# Side-chain replacements in a minibinder against nuclear receptor 2C2-associated protein

## The target and its site

The target was nuclear receptor 2C2-associated protein from Boreoeutheria, possibly a single domain of it.

Target sequence: MTQSLVCPHTVSRVSSVLNRNTRQFGKKHLFDQEEETCWNSDQGPSQWVWLEFPQRIRVSQLQIQFQGGFSCRRGLLEGSQRGASLHKILNFYPEDNNSLQTFPVPTAEVDQLKVTFEDTSDLFGRVVIYHLRVLGEKKAS

The starting point was a 64-residue helical minibinder.

Starting sequence: MTDEEIVEYFMNTFRKHVKEDKLTPRRVKRVGKPYQAMVGSHSSVALEEFKKQYAEVLKAVEAQ

The target's site consisted mostly of loops. These presented the hydrophobic Leu18, Phe70, Leu123 and Phe124, the acidic Glu35, Glu36, Asp96 and Asp122, the basic Arg126, and exposed backbone at Gly68 and Gly69. Strands contributed Val128 and Tyr130, and a helix contributed Phe25.

All structures and binding effects here were computed, not measured, and may be mistaken. Each candidate was made from the best design so far, called the incumbent, and compared with it.

## Candidate 1: V31D

Val31, in the binder's second helix, rested against target Gln67. With V31D in place, the target was predicted to be engaged far worse than by the incumbent. No reliable bound arrangement emerged, so the new contacts were unknown. Aspartate is costly to remove from water, which may have made it a poor substitute for a small hydrophobic side chain.

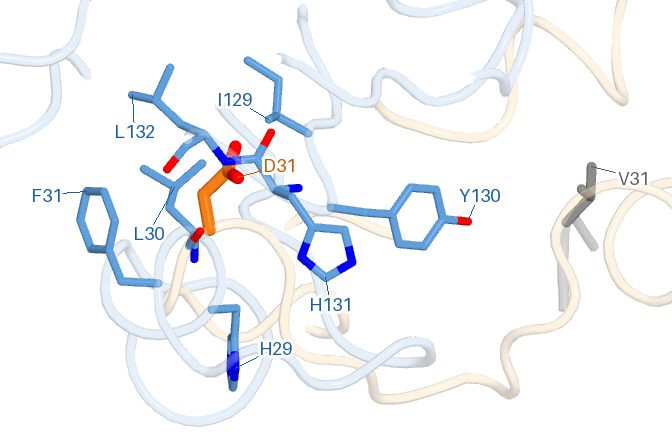
V31D laid onto the incumbent's pose, with the old side chain gray, the new one orange and target residues, including Ile129, Tyr130 and His131, blue. Only one of the repeated predictions is pictured each time, with dashes for its possible hydrogen bonds; the text follows the consensus of the predictions, so the two can differ.

## Candidate 2: P34M and M38E

Also in the second helix, Pro34 touched target Gln67, while Met38 lay among target Leu18, Asn40, Phe70 and Arg126. Following P34M and M38E, the binder was predicted to bind much more weakly.

Met34 extended to Phe70 and Val128. Glu38 hydrogen-bonded to Asn40 and formed a salt bridge with Arg126, but left Leu18. Binder Arg30 and Lys33 lost their salt bridges. The new polar contacts perhaps failed to repay the burial of a charge, although either replacement could have been responsible.

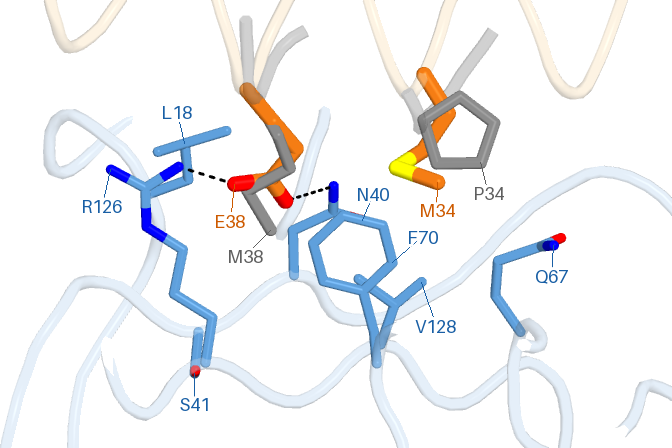
P34M and M38E with target Leu18, Asn40, Gln67, Phe70, Arg126 and Val128.

## Candidate 3: D21F

Asp21, in the first helix, only grazed target Asn97 and Asn98. The predicted effect of D21F on binding was strongly negative. Phe21 leaned on Asn97, while binder His17 lost its hydrogen bond to Asp96 and Arg30 its salt bridge to Glu35. A bulky nonpolar ring probably suited this polar loop poorly and disturbed the neighboring contacts.

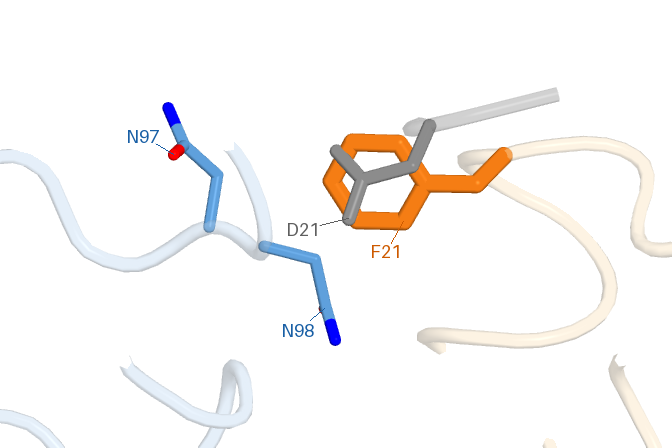
D21F beside target Asn97 and Asn98.

## Candidate 4: Y9F and F10V

In the first helix, Tyr9 lay against target Leu123 and hydrogen-bonded to the backbone of Ser121 and Leu123. Phe10 contacted target Phe70 and Phe124. With Y9F and F10V, the modelled binder appeared to bind far less tightly.

Phe9, lacking the hydroxyl, only brushed Gly69 and Ser121, and Val10 made no lasting contact. Binder His17 also lost its hydrogen bonds. Removing a hydroxyl and a ring together plausibly loosened this helix, but their separate costs were unknown.

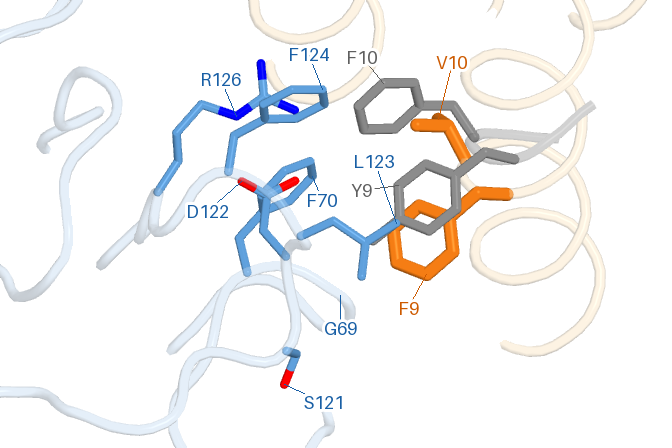
Y9F and F10V with target Phe70, Ser121, Leu123 and Phe124.

## Candidate 5: R30N

Arg30, in the second helix, formed a salt bridge with target Glu35 and touched Glu36. Under R30N, predicted binding was essentially unaffected, and the incumbent stayed. Asn30 kept only the Glu36 contact. The bridge presumably contributed little, as is common where water competes for both charges.

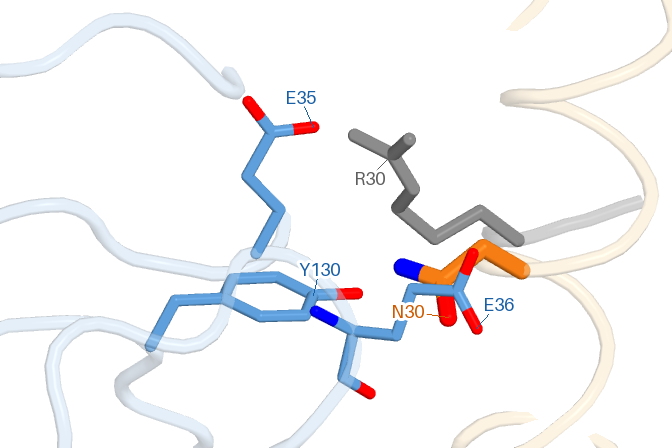
R30N near target Glu35, Glu36 and Tyr130.

## Candidate 6: A37F

Ala37, in the second helix, sat against target Phe25. With A37F in place, the target was engaged far worse in the prediction than by the incumbent. The candidate could not be placed on the target with confidence. A space that fitted a methyl group probably had no room for a benzyl group.

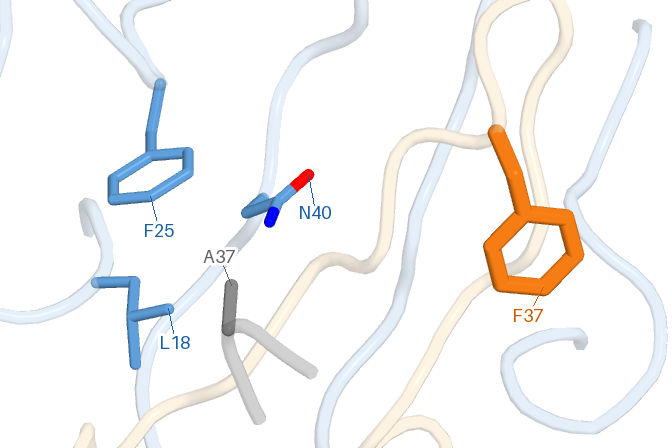
A37F laid onto the incumbent's pose, with target Leu18, Phe25 and Asn40.

## Candidate 7: F10H

Binder Phe10 lay against the rings of target Phe70 and Phe124. Following F10H, the binder was expected to bind more strongly, and this candidate became the incumbent.

His10 traded those contacts for a hydrogen bond to Arg126. Binder Tyr9 gained a hydrogen bond to Asp122 and contact with Phe124, and the Met38 backbone bonded to Arg126, while Ser41 lost its bond to that arginine. Histidine likely suited this mixed surface because it retains a flat ring and, when neutral, can accept a hydrogen bond.

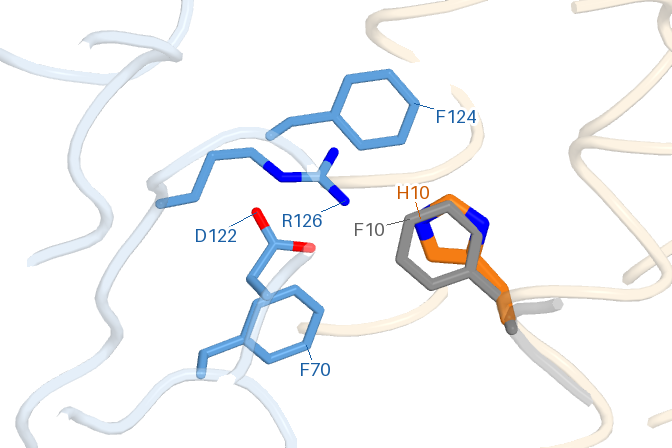
F10H with target Phe70, Asp122, Phe124 and Arg126.

## Candidate 8: Y9Q and S41A

Binder Tyr9 now hydrogen-bonded to target Asp122 and the Leu123 backbone, and covered Leu123 and Phe124. Ser41, in the second helix, touched target Leu18. The computed effect of Y9Q and S41A on binding was negative.

Gln9 retained only contact with Leu123, and Ala41 scarcely reached Leu18 and Asn19. The larger loss of contacts pointed toward the tyrosine, though the pairing left this unproven.

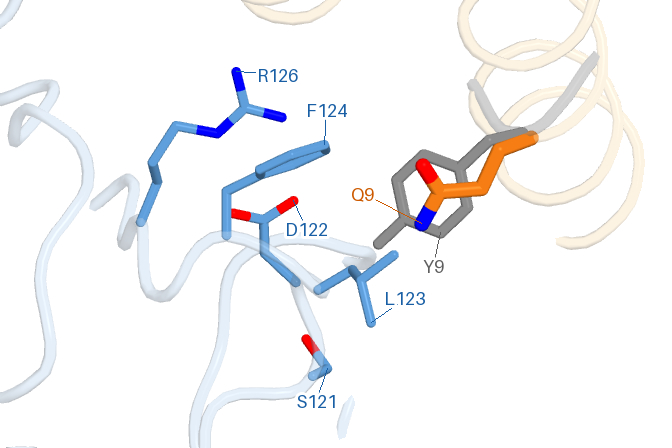
Y9Q with target Asp122, Leu123 and Phe124.

## Candidate 9: H10N and M38H

Binder His10 hydrogen-bonded to target Arg126. Met38 contacted target Leu18, Asn40, Phe70 and Arg126, also bonding to the arginine through its backbone. With H10N and M38H, the binder appeared in the model to bind much less tightly.

Asn10 fell almost out of reach of Phe70 and Arg126. His38 stayed among the same neighbors and hydrogen-bonded to Asn40 and Arg126, but binder Tyr9 lost Asp122 and Phe124. Asparagine may have been too short, or histidine too rigid and polar to stand in for methionine.

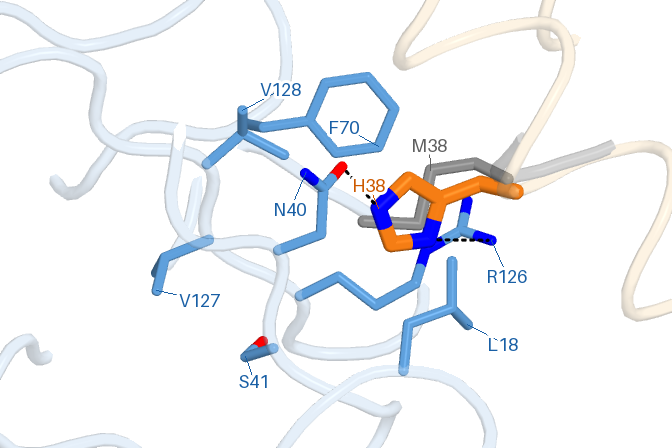
M38H among target Leu18, Asn40, Phe70 and Arg126.

## Candidate 10: R27E and Y35H

In the second helix, Arg27 had no persistent target contact. Tyr35 touched target Gln67 and Phe70 and hydrogen-bonded to the Gly68 backbone. Under R27E and Y35H, predicted binding was better, and this candidate became the incumbent, with F10H retained.

Glu27 likewise stayed clear of the target, and His35 touched only Phe70. However, binder His10 and Thr13 now reached Phe70 and Ile6 reached Phe124, while Arg30 and Lys33 lost their salt bridges. The smaller ring may have let the first helix settle closer, although a contribution from R27E could not be excluded.

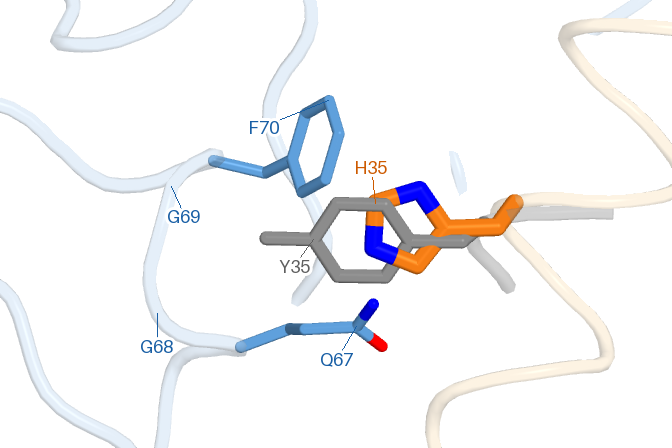
Y35H with target Gln67, Gly68, Gly69 and Phe70.

## Candidate 11: R26N

Arg26, in the second helix, formed salt bridges with target Glu35 and Glu36. With R26N in place, the target was predicted to be engaged about as well as by the incumbent, which was kept. Asn26 had no stable contact, suggesting that these bridges were dispensable.

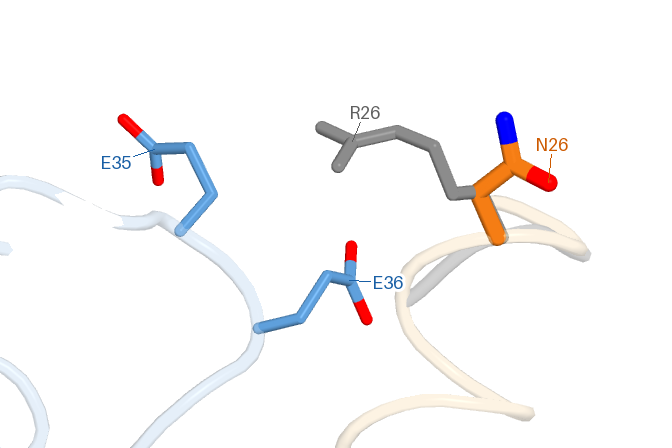
R26N near target Glu35 and Glu36.

## Candidate 12: H17D and L23G

His17, in the first helix, touched target Gly68 and Asp96 and hydrogen-bonded to the Gly69 backbone. Leu23, in the loop between the helices, rested on target Asn98. Following H17D and L23G, predicted binding was far weaker.

No dependable complex was obtained. Asp17 might have been repelled by Asp96, and Gly23 might have removed packing and loosened the loop. Either could have sufficed.

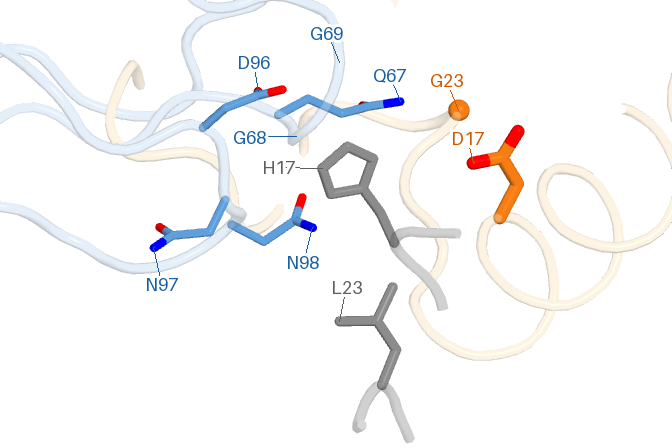
H17D and L23G laid onto the incumbent's pose, with target Gly68, Gly69, Asp96 and Asn98.

## Candidate 13: R30N

In the current incumbent, binder Arg30 lay against target Glu36 and Tyr130. The predicted effect of R30N in this setting was neutral, and it was not adopted. Asn30 kept Glu36 but not Tyr130, and binder Thr13 slipped off Phe70. Neither contact seemed essential.

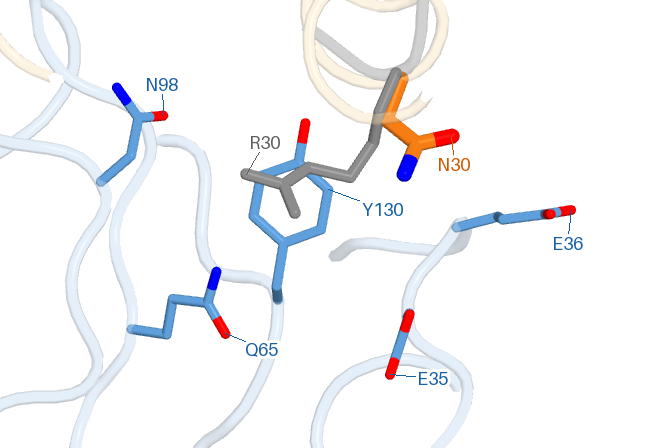
R30N with target Glu35, Glu36 and Tyr130.

## Candidate 14: E20K and H35Y

Glu20, in the first helix, made no consistent target contact, and binder His35 touched target Phe70. With E20K and H35Y, the computed binder appeared to bind less tightly.

Lys20 hydrogen-bonded to the Asp96 backbone, and Tyr35 recovered its Gln67 and Gly68 contacts. Meanwhile binder Ile6 lost Phe124, and His10 and Thr13 lost Phe70, the very contacts that had arrived with His35. This supported the idea that the smaller ring helped seat the first helix, though E20K confounded the comparison.

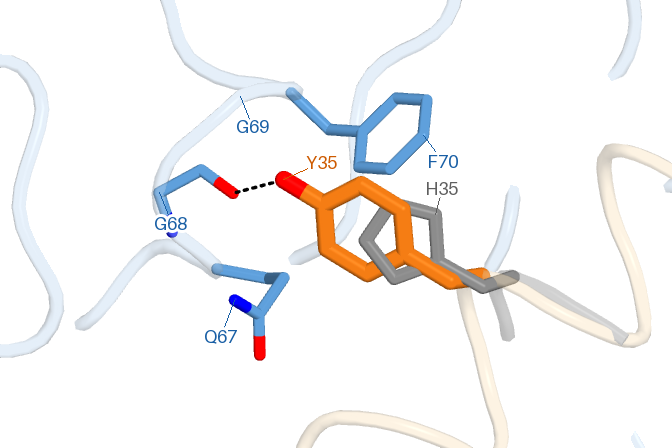
H35Y with target Gln67, Gly68, Gly69 and Phe70.

## Candidate 15: R26T

Binder Arg26 bridged to target Glu35 and Glu36. Under R26T, predicted binding was practically unchanged, and the incumbent remained. Thr26 merely skimmed Glu36. As with asparagine, the position apparently needed no positive charge.

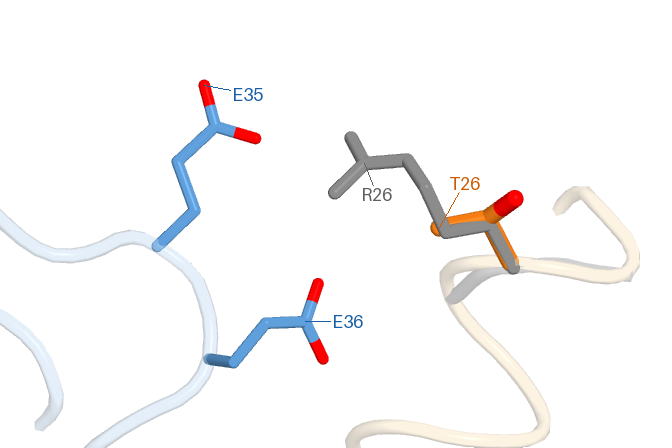
R26T near target Glu35 and Glu36.

## Candidate 16: S41D

Binder Ser41 was now in only marginal contact with target Leu18 and Asn19. With S41D in place, the modelled target was engaged about as well as by the incumbent, which was retained. Asp41 touched both residues and hydrogen-bonded to Asn19, but came close to target Asp42. Repulsion between the carboxylates may have cancelled the gain.

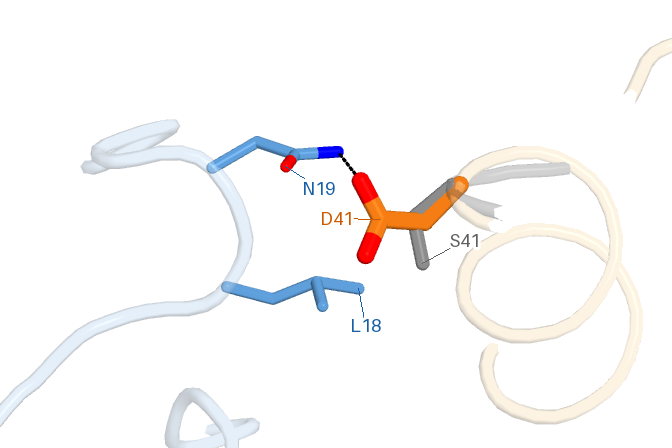
S41D beside target Leu18 and Asn19.

## Candidate 17: I6V and R30K

Ile6, in the first helix, touched target Phe124, and binder Arg30 touched target Glu36 and Tyr130. Following I6V and R30K, the binder was predicted to bind about as strongly as before, so neither was adopted. Lys30 preserved the arginine's contacts, while the shorter Val6 lost Phe124, which suggested that this contact was minor.

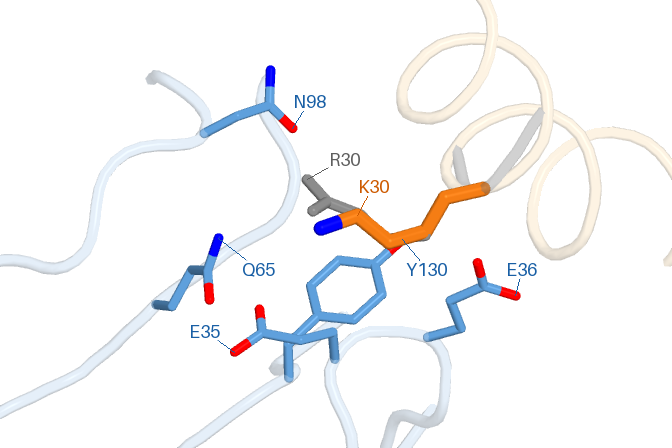
R30K with target Glu35, Glu36 and Tyr130.

## The final design

The best design was candidate 10, carrying F10H, R27E and Y35H. It was predicted to bind far better than the starting design, with a confidently modelled interface.

Final sequence: MTDEEIVEYHMNTFRKHVKEDKLTPREVKRVGKPHQAMVGSHSSVALEEFKKQYAEVLKAVEAQ

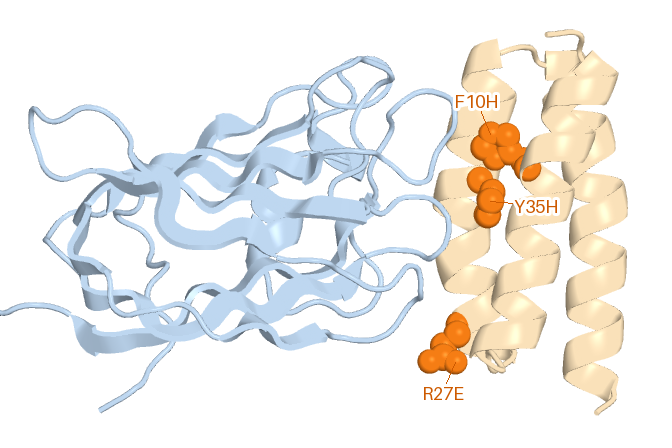
The final complex, with the target pale blue, the binder pale orange and the side chains changed by F10H, R27E and Y35H as orange spheres.

## What the predictions favored against this target

The predictions favored a binder gathered around target Phe70, Phe124 and Arg126. Histidine at binder position 10, a ring able to hydrogen-bond to Arg126, was the only isolated improvement. Support was less direct, coming from paired replacements, for tyrosine at 9 against the Asp122 to Phe124 loop, histidine at 17 beside Gly69 and Asp96, a compact ring at 35 against Phe70, and flexible, hydrophobic methionine at 38.

The predictions also favored keeping valine at 31, little alanine at 37 and a small polar residue at 21. They argued against a carboxylate at 31 and against bulky aromatic rings at 21 or 37. Positions 26, 30 and 41 were tolerant, and salt bridges to target Glu35 and Glu36 appeared optional. New hydrogen bonds did not in themselves improve predicted binding, so each was best judged alongside the packing and neighboring contacts it displaced.